A lone tryptophan, set on a β-strand beside a patch of aromatic and aliphatic side chains, marked the binding site on the Gnk2-homologous domain of Arabidopsis thaliana cysteine-rich repeat secretory protein 1. The binder was an antibody Fv. All structures and binding effects described here were predicted; none were measured.

Target sequence: DQGPFVTWTSYDTTLYQFYFINTVEYRMDRLIQEAYSSSSYFAEETYHVSYLGEVYDLNGLVQCTPDLNQYDCYRCLKSAYNETKDCCYGKRFALVYSSNCMLTYKATFL

Starting Fv: VH: EVQLVQSGAEVKKPGSSVKVSCKASGGTSRTYRNSWVRQAPGQGLEWMGGIFPFFDIANYAQKFQGRVTITADESTSTAYMELSSLRSEDTAVYYCARFDLGRSPGFIWGQGTLVTVSS VL: NFMLTQPHSVSESPGKTVTISCTRSSGSIRGSYVYWYQQRPGSAPTTVIYRNSKRPSGVPDRFSGSIDSSSNSASLTISGLKTEDEADYYCQSFDRRTKRFVFGGGTKLTVL

The predicted pose of the binder on its target:
């Protein structure tokens, strides 16, 4: 009921993949909570990362269709995030969407 | 409300190329897919391909792979479809159609562009 | 890609009800949402049903959509037919594997 999802990714990774994966999890969870709690069902941010000499911006963006209720928006975005663990694990870029919601993150290096 | 305005009708000779433009106005979403759908006289709708301009990701229907190129210019909010090696069976109305990720209740359509390929 | 098959034409009298089918050739009809578009002669298509059964604002409630897993099909139903409903109708879905949109062949509705 929250999928099916379409996924796009990249081949590139960061140098410290474990740190990246944990950072993505933390930041996307915040964006998901912000989005489903807002009237626009939208949230985005640019989060600066500096870790052991590796520097990049992590851009995140999430959106639900306006006709979903709050709980269904949350479920859709959480399911989209979980899909990134299959398609896109450790990669710098993920785009996951359905007719109900979309979720994306991208690391952009200097 | 998003509106899509396409370039005008064209008459082309076999073997040539055509490039149709589609300018969007009114929308604020940057995470959308712009698709091209054609309709030959008396025939149905046929998806040709599409682009996500924000991500610079395009894909095409298998039938048109190699003959169609879809591009976008974000600075002018304009998408383009170029079809090469034209034949008479390419005579059709070409629609641009837009789908906003996480928002659209279906395609939003341009007015269509008639391309006539005549000998 | 899978195919979506529609009857070529249907006809019915004003005030009556018609149903237009849209059968998916492979994979489940529930695998992706089905959309329905109305196209009047000389005009671009417009959405009449989205995500299987929902109506956009401005579409009369006499338009309805449904899906049926047993026949692997979607249906557009128009009740209380009016002469203005005479148009071509297309179903559309999305092939998640190939990331391509798929349209049905279209159905010409004649209101006699």
């Amino acid at each position: 009921d929250q999928g099916p999802f379409v996924t796009w990714t990249s081949y590139d990774t960061t140098l410290y993949q474990f740190y990246f994966i944990n950072t993505v999890e933390y930041r996307m969870d915040r964006l998901i909570q912000e989005a489903y709690s807002s009237s626009s069902y939208f949230a985005e941010e640019t989060y600066h990362v500096s870790y052991l000499g590796e520097v990049y911006d992590l851009n995140g963006l999430v959106q639900c269709t306006p006709d979903l209720n709050q709980y269904d928006c949350y479920r859709c975005l959480k399911s989209a995030y979980n899909e990134t663990k299959d398609c896109c694990y450790g990669k710098r870029f993920a785009l996951v969407y359905s007719s109900n919601c979309m979720l994306t993150y991208k690391a952009t290096f200097l | 409300e998003v509106q899509l305005v396409q370039s005008g009708a064209e008459v082309k000779k076999p073997g040539s190329s055509v490039k149709v433009s589609c300018k969007a106005s009114g929308g604020t979403s940057r995470t959308y897919r712009n698709s091209w759908v054609r309709q030959a006289p008396g025939q149905g709708l046929e998806w040709m391909g599409g682009i996500f301009p924000f991500f610079d990701i395009a894909n095409y229907a298998q039938k048109f792979q190699g003959r169609v190129t879809i591009t976008a210019d974000e600075s002018t909010s304009t998408a383009y479809m170029e079809l090469s090696s034209l034949r008479s069976e390419d005579t059709a109305v070409y629609y641009c159609a837009r789908f906003d990720l996480g928002r659209s209740p279906g395609f939003i359509w341009g007015q269509g562009t008639l391309v006539t390929v005549s000998s | 890609n899978f195919m979506l098959t529609q009857p070529h034409s249907v006809s019915e009298s004003p005030g009556k009800t018609v149903t237009i089918s849209c059968t998916r050739s492979s994979g489940s009809i529930r695998g992706s949402y089905v959309y329905w578009y109305q196209q009047r002669p000389g005009s671009a298509p417009t959405t009449v049903i989205y995500r299987n059964s929902k109506r956009p604002s401005g579409v009369p409630d006499r338009f309805s959509g449904s899906i049926d897993s047993s026949s692997n099909s979607a249906s557009l139903t128009i009740s209380g037919l009016k002469t203005e409903d005479e148009a071509d109708y297309y179903c559309q879905s999305f092939d998640r594997r190939t990331k391509r949109f798929v349209f049905g062949g279209g159905t010409k509705l004649t209101v006699l």

Numbering is sequential along each chain, rather than by an antibody scheme. Binder residues are labelled heavy or light; unlabelled residues, such as that tryptophan, W8, belong to the target.

## Light K99→D

With light K99→D, interaction with the target was predicted to be strongly disfavoured, and the starting design stayed. The CDR-L3 lysine had lain against V6 and W8 and hydrogen-bonded to the T7 backbone. The mutant could not be placed reliably on the target, but a short, charged aspartate probably suited that nonpolar surface poorly.

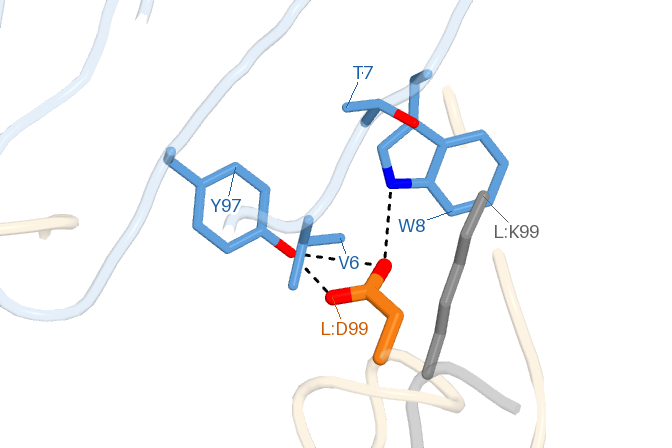
Light K99→D near V6, T7 and W8, with the old side chain gray, the new one orange and target residues blue. Only one of the repeated predictions is pictured each time, with dashes for its possible hydrogen bonds; the text goes by what most predictions agree on, which may be fewer bonds.

## Heavy I57→V and L101→F

Judged against the start, heavy I57→V with heavy L101→F conferred greatly improved predicted binding, and both were kept. In CDR-H2, valine touched W8 and F93 as isoleucine had. In CDR-H3, leucine had met Y97 and M102, whereas phenylalanine reached Q63, T65 and S99 through M102. The broader ring may have filled the space better, although neither mutation was tested alone.

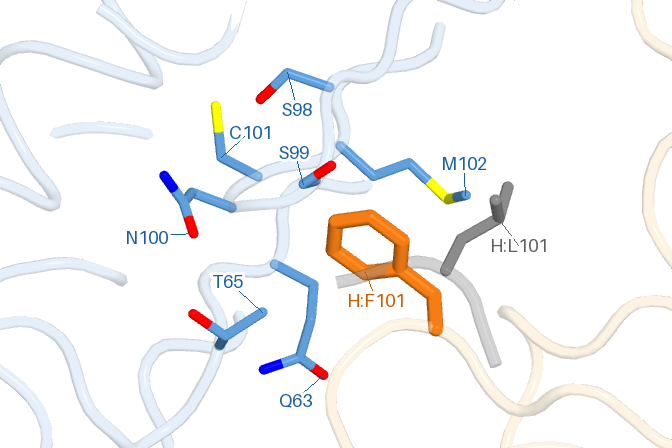
Heavy L101→F beside Q63, T65, S99 and M102.

## Heavy T31→I, light R51→N and K99→V

Heavy T31→I with light R51→N and K99→V yielded a binder expected to grip about as firmly as the best design so far, which was retained. In a shifted pose, the CDR-H1 isoleucine added L95 and T104 to threonine's contacts with L61 and M102. Light position 51, in CDR-L2, lost its salt bridge to D67, and light V99 kept only W8. Gains and losses may have cancelled.

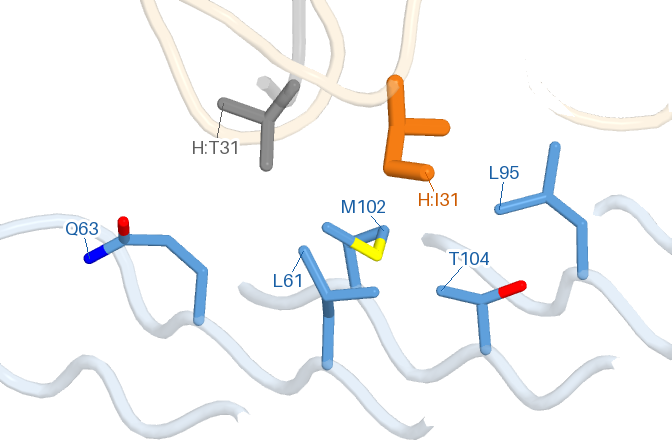
Heavy T31→I among L61, L95, M102 and T104.

## Light R96→A

The light R96→A mutant was predicted to associate about as readily as the best design so far and was not kept. The CDR-L3 arginine had covered P4 and V6, while alanine reached only P4. The long side chain apparently added little here.

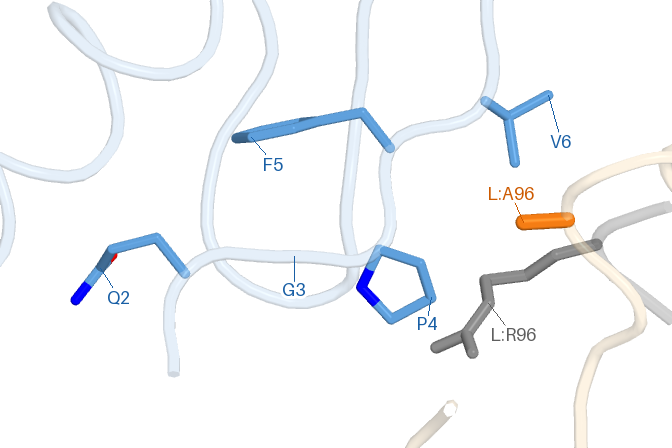
Light R96→A alongside Q2, P4 and V6.

## Heavy T31→V, N34→I and F52→Y

Under heavy T31→V, N34→I and F52→Y, the computed interaction was favoured, making this the best design so far. Valine kept threonine's contacts with L61 and M102 while replacing a hydroxyl with a methyl, plausibly a better match for those greasy neighbours. The CDR-H2 ring at heavy position 52 went from touching L95, Y97 and M102 to touching W8 and L95. Heavy position 34 had no persistent target contact before or after. The credit belonged to the three as a set.

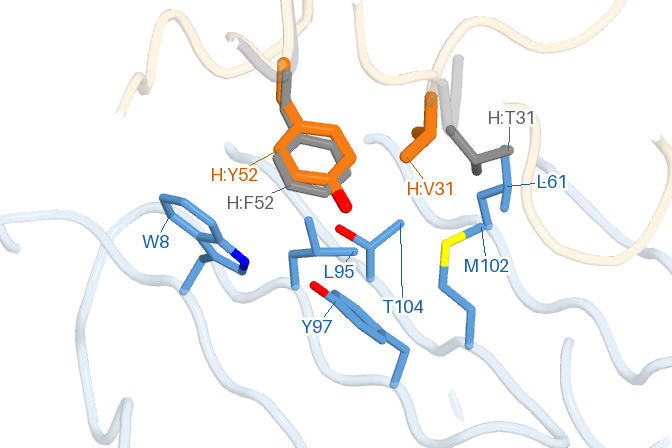
Heavy T31→V and F52→Y near W8, L61, L95 and M102, with the old binder superimposed on the new pose.

## Light R96→A in a new background

Against the updated design, light R96→A conferred essentially no change in predicted binding and was left out. Here arginine had hydrogen-bonded to S99 and the backbone of Q2 and P4, besides resting on V6; alanine merely grazed V6. Exposed hydrogen bonds often gain little over bonds to water, and new ones from heavy Y52 and R103 may also have compensated.

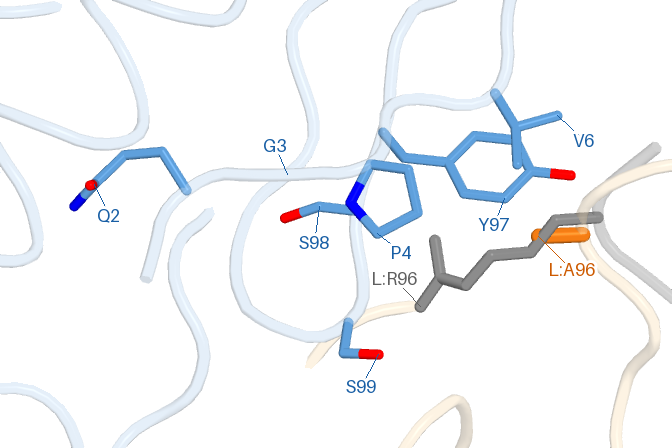
Light R96→A near Q2, P4, V6 and S99.

## Heavy R33→I, light Y33→V and R51→N

Heavy R33→I with light Y33→V and R51→N gave a binder modelled to grip far less firmly than the best design so far, and all were dropped. The CDR-H1 isoleucine settled against W8 and Y97, which arginine had only brushed. However, the CDR-L1 valine exchanged tyrosine's Q2 and S99 contacts for P4, light N51 lacked the D67 salt bridge, and the pose moved. Since light R51→N had been tolerated in other company, the lost bridge was probably not the whole explanation.

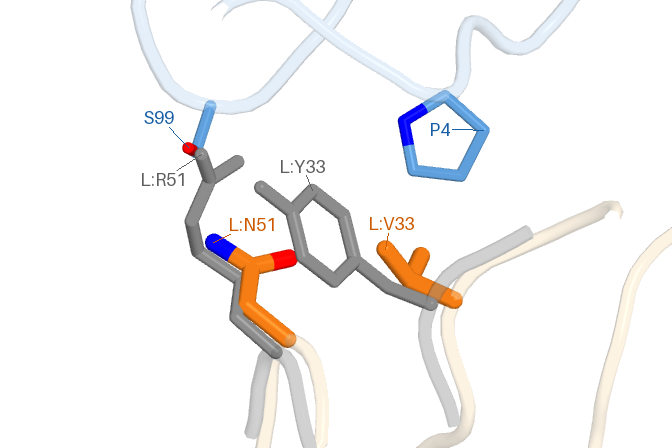
Light R51→N and Y33→V near P4 and S99, with the old binder superimposed on the new pose.

## Heavy F99→D

The heavy F99→D mutant was predicted to associate more readily and became the best design so far. Neither side chain at this CDR-H3 position held a steady target contact, so direct contacts did not explain the gain. Elsewhere, heavy R33 gained a hydrogen bond to Y97, heavy Y52 gained bonds to W8 and Y97, and heavy F101 released Q63, T65 and S99. The loops may have settled differently.

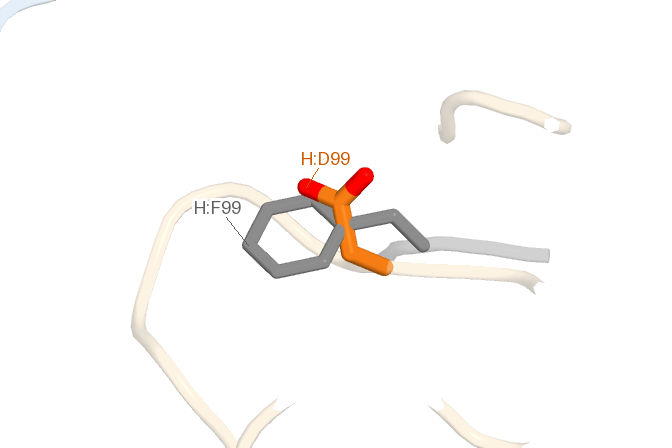
Heavy F99→D, with no target residue near enough to draw.

## Heavy V57→T, light Y33→D and R96→A

With heavy V57→T and light Y33→D and R96→A, the predicted interaction was largely unaffected, and none was adopted. Threonine kept W8 but lost F93. Aspartate only skimmed S99, where tyrosine had engaged Q2, S99 and N100, and alanine retained just P4. These lost contacts seemed dispensable, though a new salt bridge from light K54 to D67 may have helped.

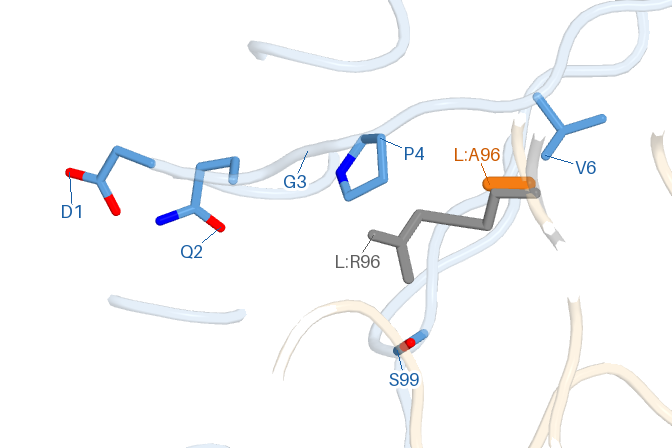
Light R96→A beside Q2, G3, P4 and V6.

## Heavy V31→D

Judged against the best design so far, heavy V31→D conferred sharply diminished predicted binding and was rejected. Aspartate sat against L61 and M102, as valine had, and even added a hydrogen bond to Q63. That bond probably could not repay the cost of stripping water from a charge in a hydrophobic patch.

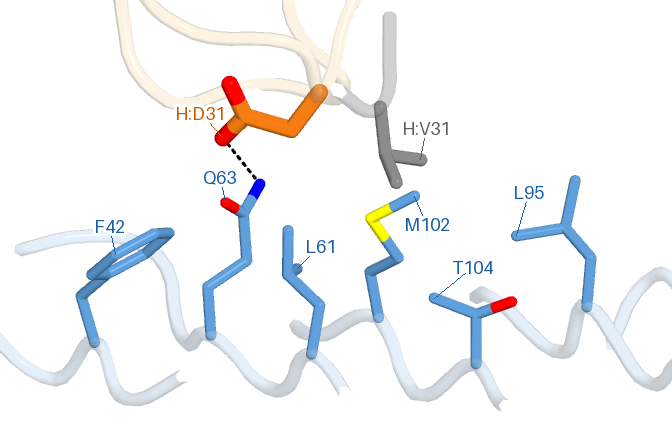
Heavy V31→D among L61, Q63 and M102.

## Heavy Y52→M, light Y33→L and K99→L

Heavy Y52→M with light Y33→L and K99→L produced a much weaker computed grip than the best design so far, and the mutant was discarded. Methionine kept L95 but lost tyrosine's packing and hydrogen bonds with W8 and Y97. In the altered pose, light L33 met P66, and light L99 lacked the W8 and T7 contacts. Loosening both chains' hold on W8 was one plausible cause.

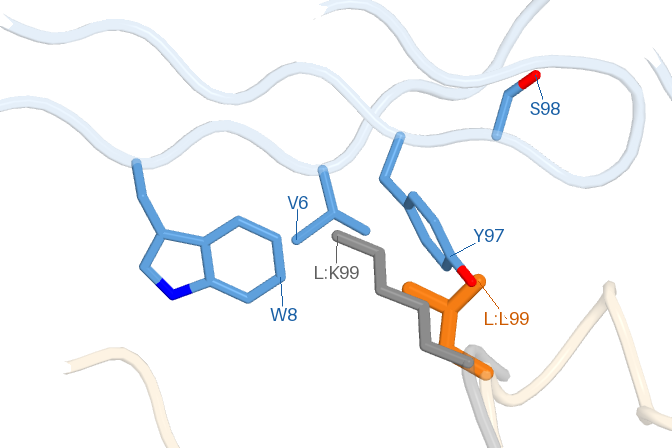
Light K99→L near V6, W8 and Y97, with the old binder superimposed on the new pose.

## Heavy Y52→F and V57→I

The mutant carrying heavy Y52→F and V57→I was expected to associate about as readily as the best design so far, which stood. Phenylalanine kept W8 and L95 without tyrosine's hydrogen bonds or Y97 contact, and isoleucine matched valine on W8 and F93. This suggested that the ring mattered more than its hydroxyl.

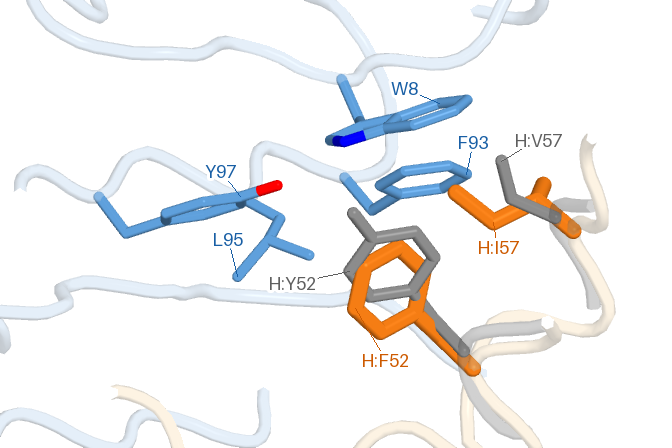
Heavy Y52→F and V57→I beside W8, F93, L95 and Y97.

## Heavy R103→M and light G31→Y

Under heavy R103→M and light G31→Y, the modelled interaction was disfavoured relative to the best design so far, and neither was kept. The CDR-H3 arginine had hydrogen-bonded to the backbone of S40, Y41 and C64. Methionine lay along Q63, C64 and T65 but could not donate such bonds. Light position 31, in CDR-L1, made only glancing contact either way, so losing arginine seemed the likelier cause.

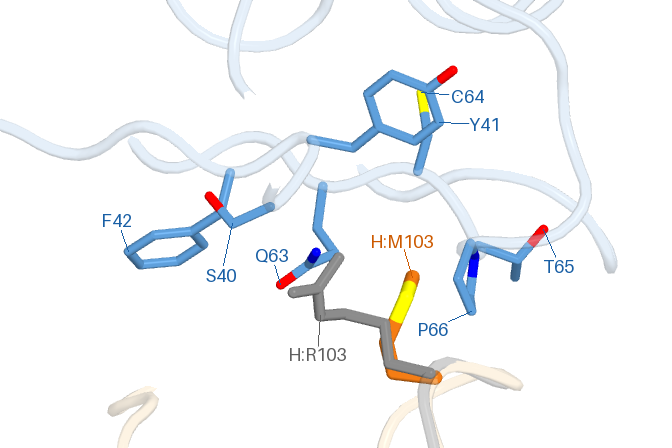
Heavy R103→M near S40, Y41, Q63 and C64.

## Heavy V31→L, light G31→R and R51→T

Compared with the best design so far, heavy V31→L with light G31→R and R51→T conferred far poorer predicted binding and was set aside. Leucine traded L61 for L95 and T104, and light R31 scarcely reached P4. Light T51 touched only S99, giving up the D67 salt bridge and hydrogen bonds to T65, S99 and N100. The pose shifted too, and no single mutation could be blamed.

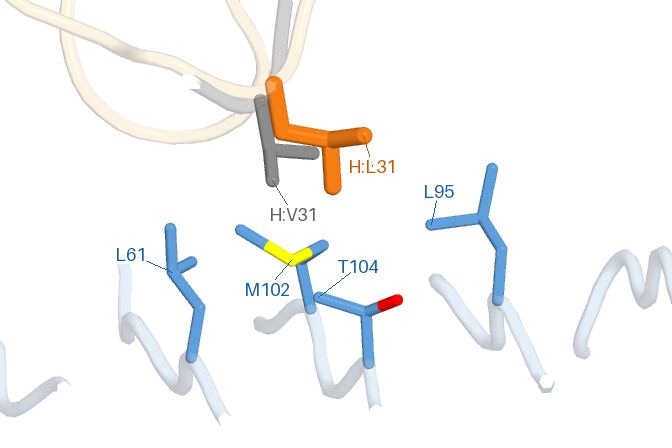
Heavy V31→L among L61, L95, M102 and T104.

## What the target wanted

The best design overall carried heavy T31→V, N34→I, F52→Y, I57→V, F99→D and L101→F, and was predicted to bind far better than the start.

Final Fv: VH: EVQLVQSGAEVKKPGSSVKVSCKASGGTSRVYRISWVRQAPGQGLEWMGGIYPFFDVANYAQKFQGRVTITADESTSTAYMELSSLRSEDTAVYYCARDDFGRSPGFIWGQGTLVTVSS VL: NFMLTQPHSVSESPGKTVTISCTRSSGSIRGSYVYWYQQRPGSAPTTVIYRNSKRPSGVPDRFSGSIDSSSNSASLTISGLKTEDEADYYCQSFDRRTKRFVFGGGTKLTVL

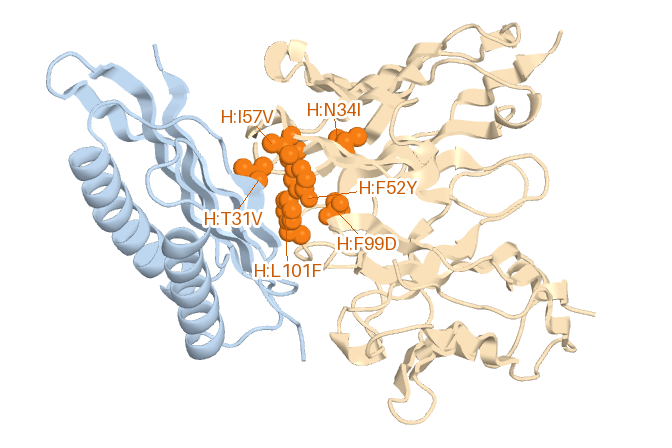
The final complex, with the target pale blue, the binder pale orange and side chains that differ from the start as orange spheres.

The predictions favoured a hydrophobic centre: a compact nonpolar residue at heavy 31 against L61 and M102, aromatic rings at heavy 52 and 101 across W8, L95, Y97 and M102, and valine or isoleucine at heavy 57. Heavy F54 and F55 also lined the interface but were never varied. Away from direct contact, aspartate was preferred to phenylalanine at heavy 99.

Around that centre, the predictions favoured long basic side chains: light K99 along V6 and W8, light R51 at D67, and heavy R103 at the target backbone, though the evidence for both arginines came only from combined mutations. Light R96 appeared optional. The clearest things to avoid were aspartates at heavy 31 and light 99, followed by combinations that stripped several of these central and surrounding contacts at once.